Side-chain changes in a nanobody directed at a Deinococcus acetyltransferase-like protein

The starting design was a 114-residue nanobody (VHH), modelled against the exposed strands and neighbouring loops of an acetyltransferase-like protein from Deinococcus. All structures and effects on binding were computed predictions, and none was measured. Numbering runs sequentially along each chain and follows no antibody scheme.

Target sequence: MTGDLQVRNDAAQSRYELTQGGEVLGYAEYEAQGDTLDFTHTQVSEEHQGEGLGERLVRGALDDVRAQGQKVIASCPFVGSFIRKHAEYGDLLA

Starting nanobody sequence: QVQLVESGGGLVQVGGSLRLSCVVSGSVPSNAEIGWYRQAPGKRREMVADILRSGIILTAGSVKGRFTISRDNAKKTSYLQMNNVKPEDTGVYYCTLVDRKKYWGQGTQVTVSS

Predicted starting complex, target first:
């Protein structure tokens, strides 16, 4: 079976994970500060870089942050750049 | 119950090499995610390299091409091979293991000198 790409929050590890068929392909780490998540590091496997998976991961993470009523600090340059490109997420910035 | 013990840290000259080891004690799956993080003075702890449960290797951009993570399940040991080290690689290196939760070692100091 070919698994769909999904983004999920692994709160025990303080990271959003990009998965395919249940397998983690990359993650966006965060530090929780109350109701604000400070995204610190984003990494996707080298063999999948350039396939837009990093943007898919960040979009899924930010959609979940909005759904949870939380805010974001973009210490990770990748997340910061993503929000600059996608103004619809600008309101999440703390 | 699960314990991680790092070794192999120390002084290394710029451009040199160093191999860190992390021995895992306790009962854990052989495919448990393992990783290495580091923390330089005055900076936050950052991911260096990680072997996911699938065997996929993630490597931080700052060390890509220079550092290699590996594991030896027979010895219950993970390794971080550090090549062509730079002054910014100075810091405390921690190994990690994930089995329902994330376990951390106590850290081993690496100091890069000119």

Nanobody E33 in CDR1 and D50 in CDR2 formed salt bridges with target R15, and D50 also hydrogen-bonded to target Y27. Further along CDR2, L52 rested on target V24, L58 lay against target Y27, Q43, V44 and S45, and T59 made a backbone hydrogen bond with target Q43. In the framework, Y37 hydrogen-bonded to target E29, M47 covered target H41 and Q43, and R44 met target D38, T40 and S75. In CDR3, V98 touched target Q13, while K102 sat near the similarly charged target R15. Each mutant was built on and compared with the current lead, initially this design.

The first change was L58N, and its predicted consequence was much weaker binding. Leucine had filled the CDR2 contact with target Y27, Q43, V44 and S45, whereas the mutant could not be placed reliably on the target. Asparagine is similar in size but polar, so this patch probably needed a nonpolar side chain. L58 was retained.

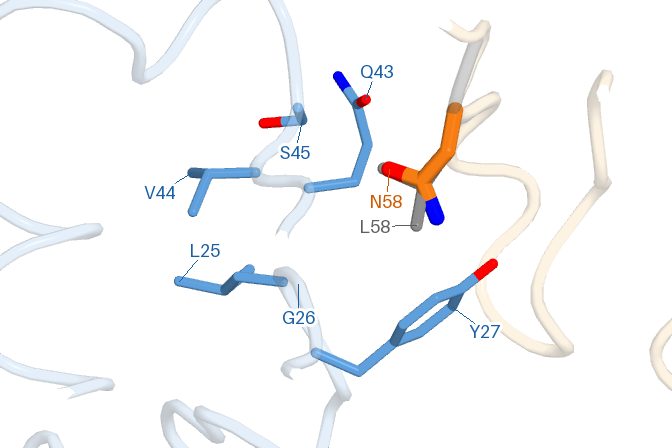
L58N, overlaid on the earlier design's pose near target Y27, Q43, V44 and S45, with the old side chain gray, the new one orange and target residues blue. Only one of the repeated predictions is pictured each time, with dashes for its possible hydrogen bonds; the text counts only contacts that most of the models share.

For S54N+K102R, the computed verdict was impaired binding. In CDR2, S54 had only grazed target E23 and V24, while N54 leaned on E23 and hydrogen-bonded to the V24 backbone. In CDR3, R102 added a hydrogen bond to target Q13 but kept a positive charge near target R15. The added bonds did not explain the decline, which could not be assigned to either change, and both were dropped.

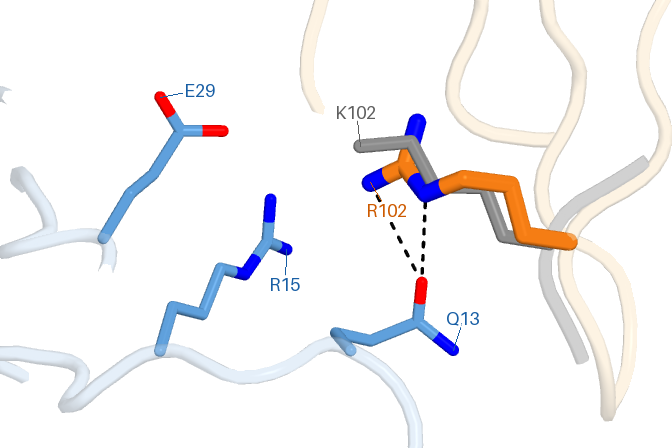
K102R beside target Q13, R15 and E29.

The predicted affinity of V98L was about the same as that of the current lead. The longer leucine rested against target Q13, as valine had, and nanobody K102 no longer sat close to target R15. Neither the extra carbon nor the separation of like charges brought an evident benefit, so V98 stayed.

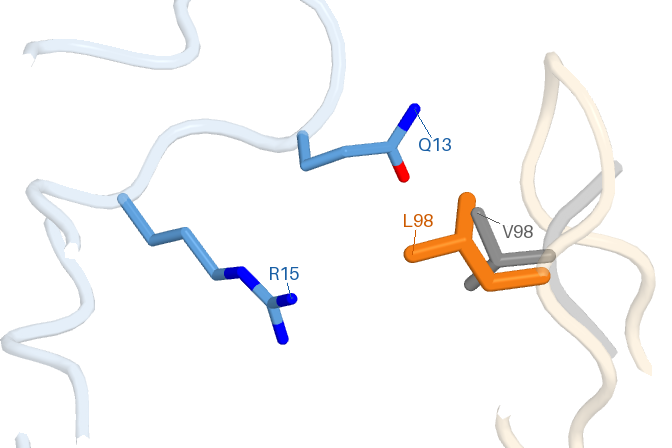
V98L beside target Q13 and R15.

Following L58M+K101R, the modelled complex showed improved binding. M58 kept leucine's contacts with target Q43, V44 and S45 but exchanged target Y27 for L25, and nanobody I56 came to rest on target E23. Methionine is nonpolar and more flexible than leucine, which may have helped it fit across the strands. CDR3 position 101 made no lasting target contact as lysine or arginine. This pointed toward M58, although the changes were never tested separately. The double mutant became the current lead.

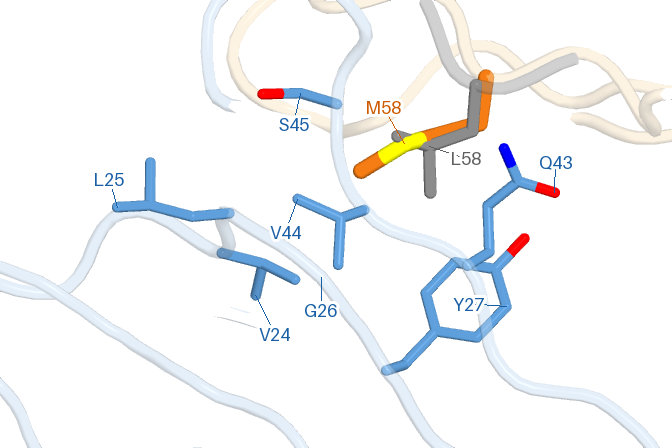
L58M among target L25, Y27, Q43, V44 and S45.

With V98H in place, predicted binding stayed roughly level. Histidine preserved valine's contact with target Q13 and added a hydrogen bond to it. The salt bridge between nanobody D50 and target R15, absent from the model of the current lead, also reappeared. As with leucine, position 98 seemed tolerant of a larger side chain without rewarding it. The change was not kept.

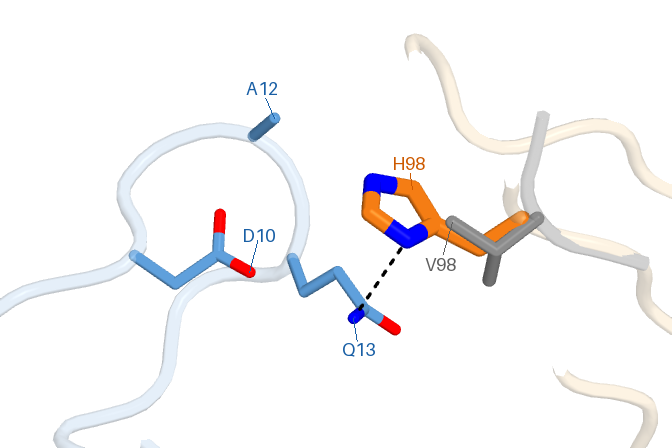
V98H beside target D10, A12 and Q13.

Next came S54A+T59V, which was predicted to hurt binding severely. In the current lead, S54 lay against target E23 and T59 made its backbone hydrogen bond with target Q43, but the mutant had no dependable bound arrangement. Each change removed a CDR2 hydroxyl while altering size little, suggesting that at least one of these polar groups mattered. Both changes were discarded.

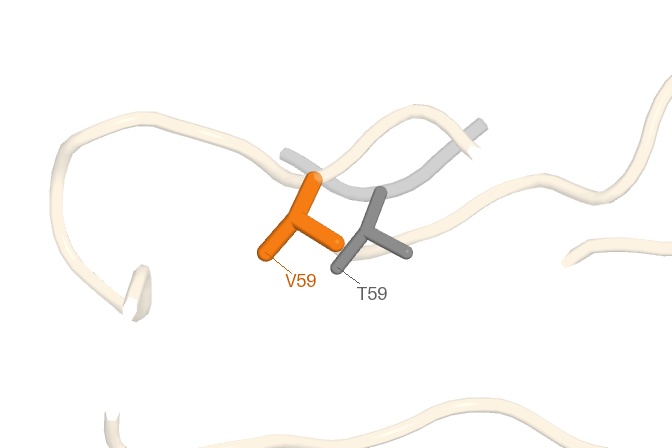
T59V, with no target residue near enough to be drawn.

The CDR2 change I56Y had weaker binding as its computed consequence. Isoleucine had touched target E23, whereas tyrosine reached target L25, S45, E47 and H48. Nanobody I57 and T59 gained hydrogen bonds with target E46, and nanobody L52 met target Y27. However, nanobody M47 lost target Q43, and M58 lost target L25 and V44. The ring appeared to buy new contacts at the expense of the methionine packing, and I56 was retained.

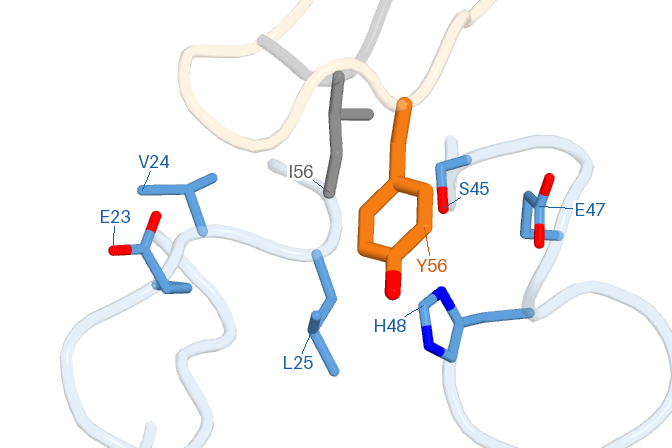
I56Y among target E23, L25, S45, E47 and H48.

The predicted verdict on L52F+I56Y was a heavily impaired binder. L52 had rested on target V24 and I56 on target E23, and with both replaced no convincing complex emerged. Since I56Y alone had been less damaging, phenylalanine probably added to the harm, perhaps by crowding V24, at least alongside the tyrosine. The pair was dropped.

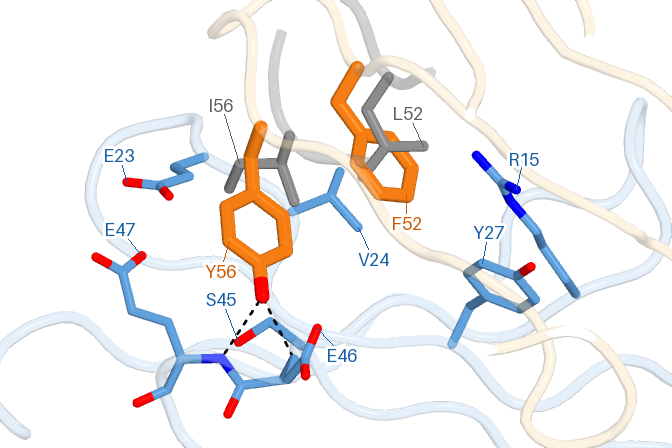
L52F+I56Y near target R15, E23, V24, Y27 and S45.

The modelled affinity of D50N was lower than that of the current lead. Asparagine kept aspartate's hydrogen bond and packing with target Y27, although nanobody M58 lost touch with target L25. Because the two side chains have nearly the same shape, the likely cost was the missing negative charge near target R15, even though the current lead showed no steady salt bridge from this position. D50 stayed.

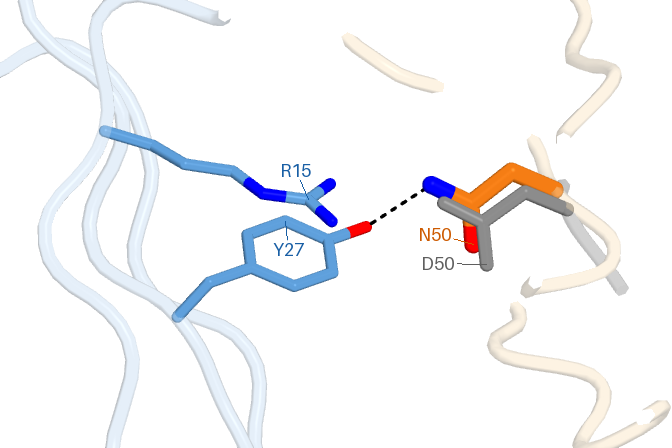
D50N beside target R15 and Y27.

Following D50E+K102L, predicted binding fell sharply. The mutant could not be positioned with any certainty, so nothing showed whether glutamate could keep the hydrogen bond from position 50 to target Y27. It preserved the charge but may have been too long. Leucine removed the positive charge of K102 near target R15, and any benefit or harm from that could not be separated out. Neither change was kept.

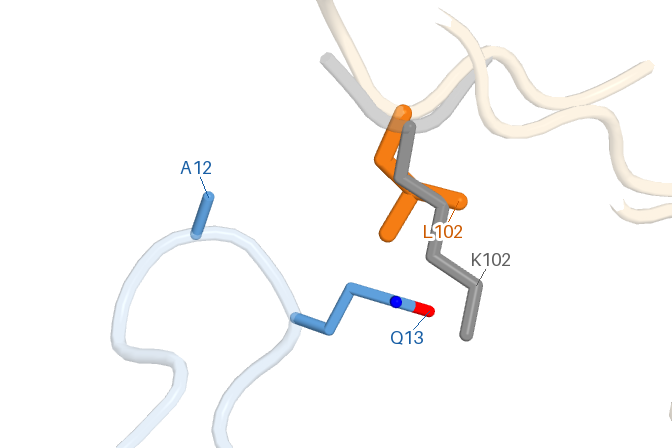
K102L, overlaid on the earlier design's pose near target A12 and Q13.

With I56H in place, computed binding dropped steeply. Isoleucine's contact with target E23 gave way to a model with no well-defined binding position. Together with tyrosine, this suggested that rings suited position 56 poorly, although the contacts did not reveal why the smaller histidine fared worse. The current lead stood.

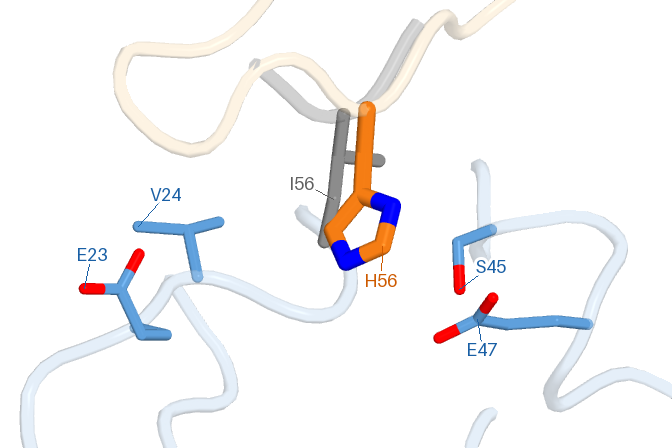
I56H near target E23, V24, S45 and E47.

The next change, S54F, was predicted to weaken binding greatly. Serine had sat against target E23, and the mutant found no trustworthy placement. A large nonpolar ring would be a poor neighbour for that carboxylate and might also have distorted the CDR2 turn. This single change showed that position 54 was sensitive in its own right, and serine was retained.

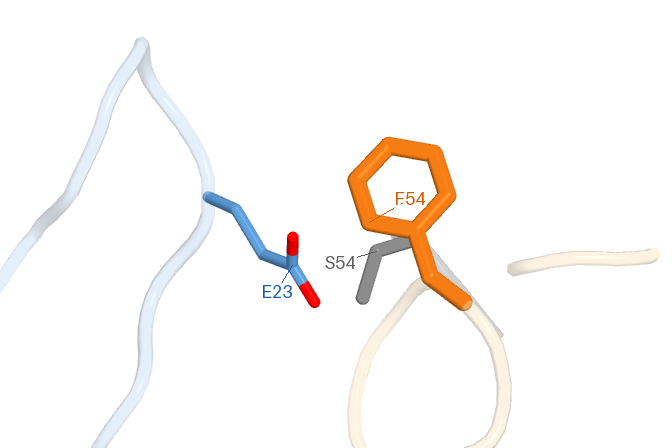
S54F beside target E23.

For D50G+S54K, the modelled consequence was far weaker binding. Glycine removed the side chain that had hydrogen-bonded to target Y27, while lysine put a long, positive side chain where serine had touched target E23. Lysine might have paired with that glutamate, but no credible complex was obtained. Both positions had already proved sensitive, so either change could have been responsible, and both were discarded.

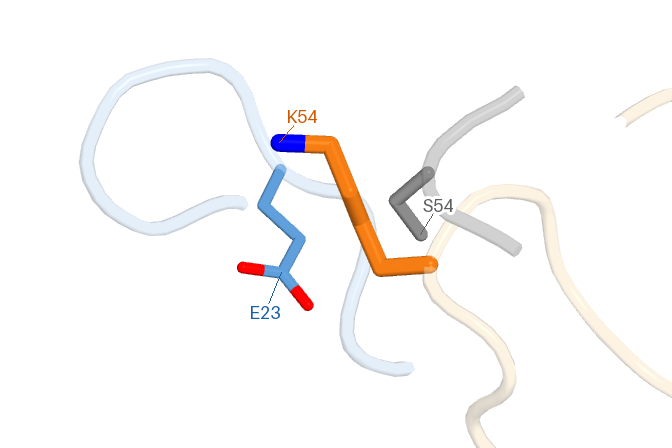
S54K beside target E23.

The computed verdict on I56T was an improved binder. Isoleucine had pressed against target E23, whereas threonine only brushed target E23 and S45, so added contact did not account for the gain. Threonine keeps isoleucine's branching next to the backbone but is smaller and carries a hydroxyl. It plausibly suited this polar, acidic edge better than isoleucine or either ring. This mutant became the current lead.

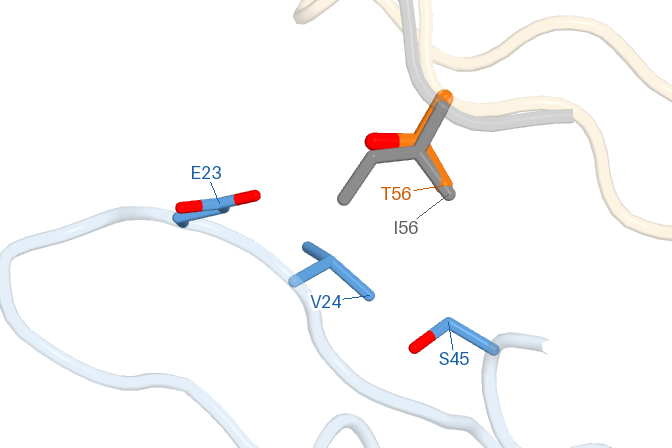
I56T near target E23, V24 and S45.

The predicted affinity of E33K+V98S was far below that of the current lead. E33 had formed a salt bridge with target R15 and V98 had touched target Q13, but the mutant's position on the target was left unresolved. Placing lysine opposite arginine was the likelier cause, given that position 98 had tolerated other changes, although serine was never tested alone. Neither change was carried forward.

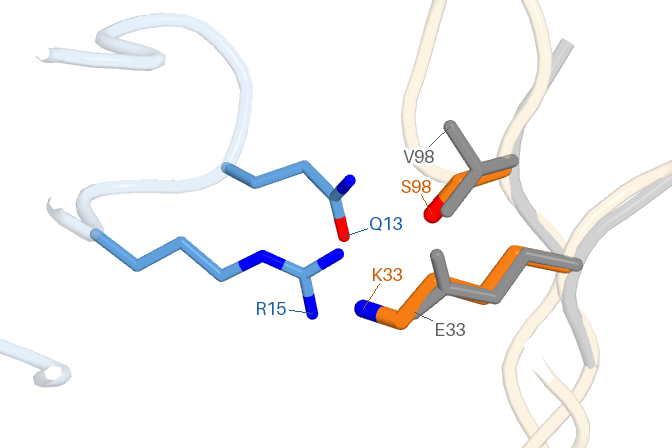
E33K+V98S, overlaid on the earlier design's pose near target Q13 and R15.

Following T59Q, the modelled complex showed impaired binding. The backbone hydrogen bond with target Q43 persisted, so the contacts offered no explanation. Threonine's short, branched, hydroxyl-bearing side chain may have supported this stretch of CDR2 better than glutamine did. T59 was retained.

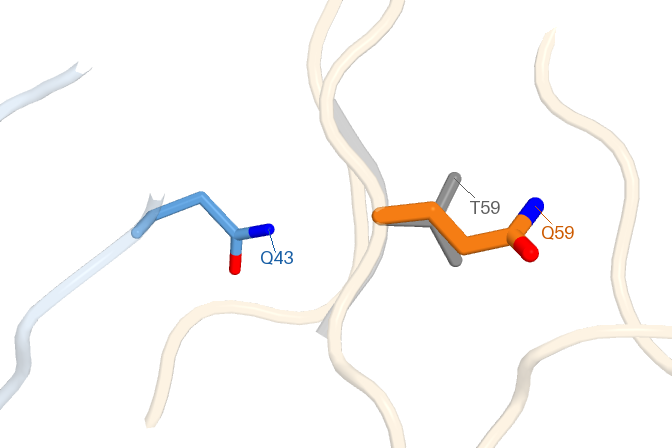
T59Q beside target Q43.

The best design overall was I56T+L58M+K101R. It was predicted to bind far better than the starting design, with moderate confidence in the modelled interface.

Final nanobody sequence: QVQLVESGGGLVQVGGSLRLSCVVSGSVPSNAEIGWYRQAPGKRREMVADILRSGTIMTAGSVKGRFTISRDNAKKTSYLQMNNVKPEDTGVYYCTLVDRRKYWGQGTQVTVSS

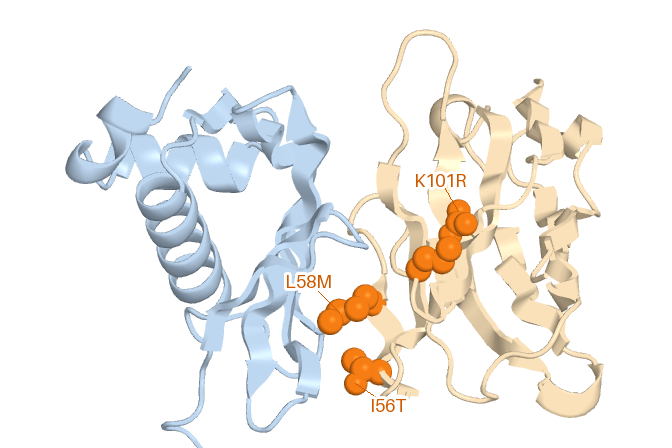
The final complex, with the target pale blue, the nanobody pale orange and the side chains that differ from the start shown as orange spheres.

For this target, the predictions favored acidic nanobody residues facing target R15, namely glutamate at 33 and aspartate at 50, with the latter also bonding to target Y27. They favored a nonpolar side chain at 58 across target Q43, V44 and S45, with methionine the best seen, though only in company with R101. Leucine at 52 covered target V24, while small hydroxyl-bearing residues did best at 54, 56 and 59. The framework contacts were never varied: in the final model, Y37 met target E29, M47 covered target H41 and Q43, R44 paired with target E31 and D38, and K64 paired with target E46. Position 98 accepted valine, leucine or histidine against target Q13.

The predictions argued against asparagine at 50 or 58, glutamine at 59, rings at 54 or 56 and, on the evidence of double mutants only, phenylalanine at 52 or a positive charge at 33. Extra hydrogen bonds alone did not improve predicted binding. The favored surface combined charge complementarity at target R15, intact nonpolar packing across the strands and compact polar side chains near target E23.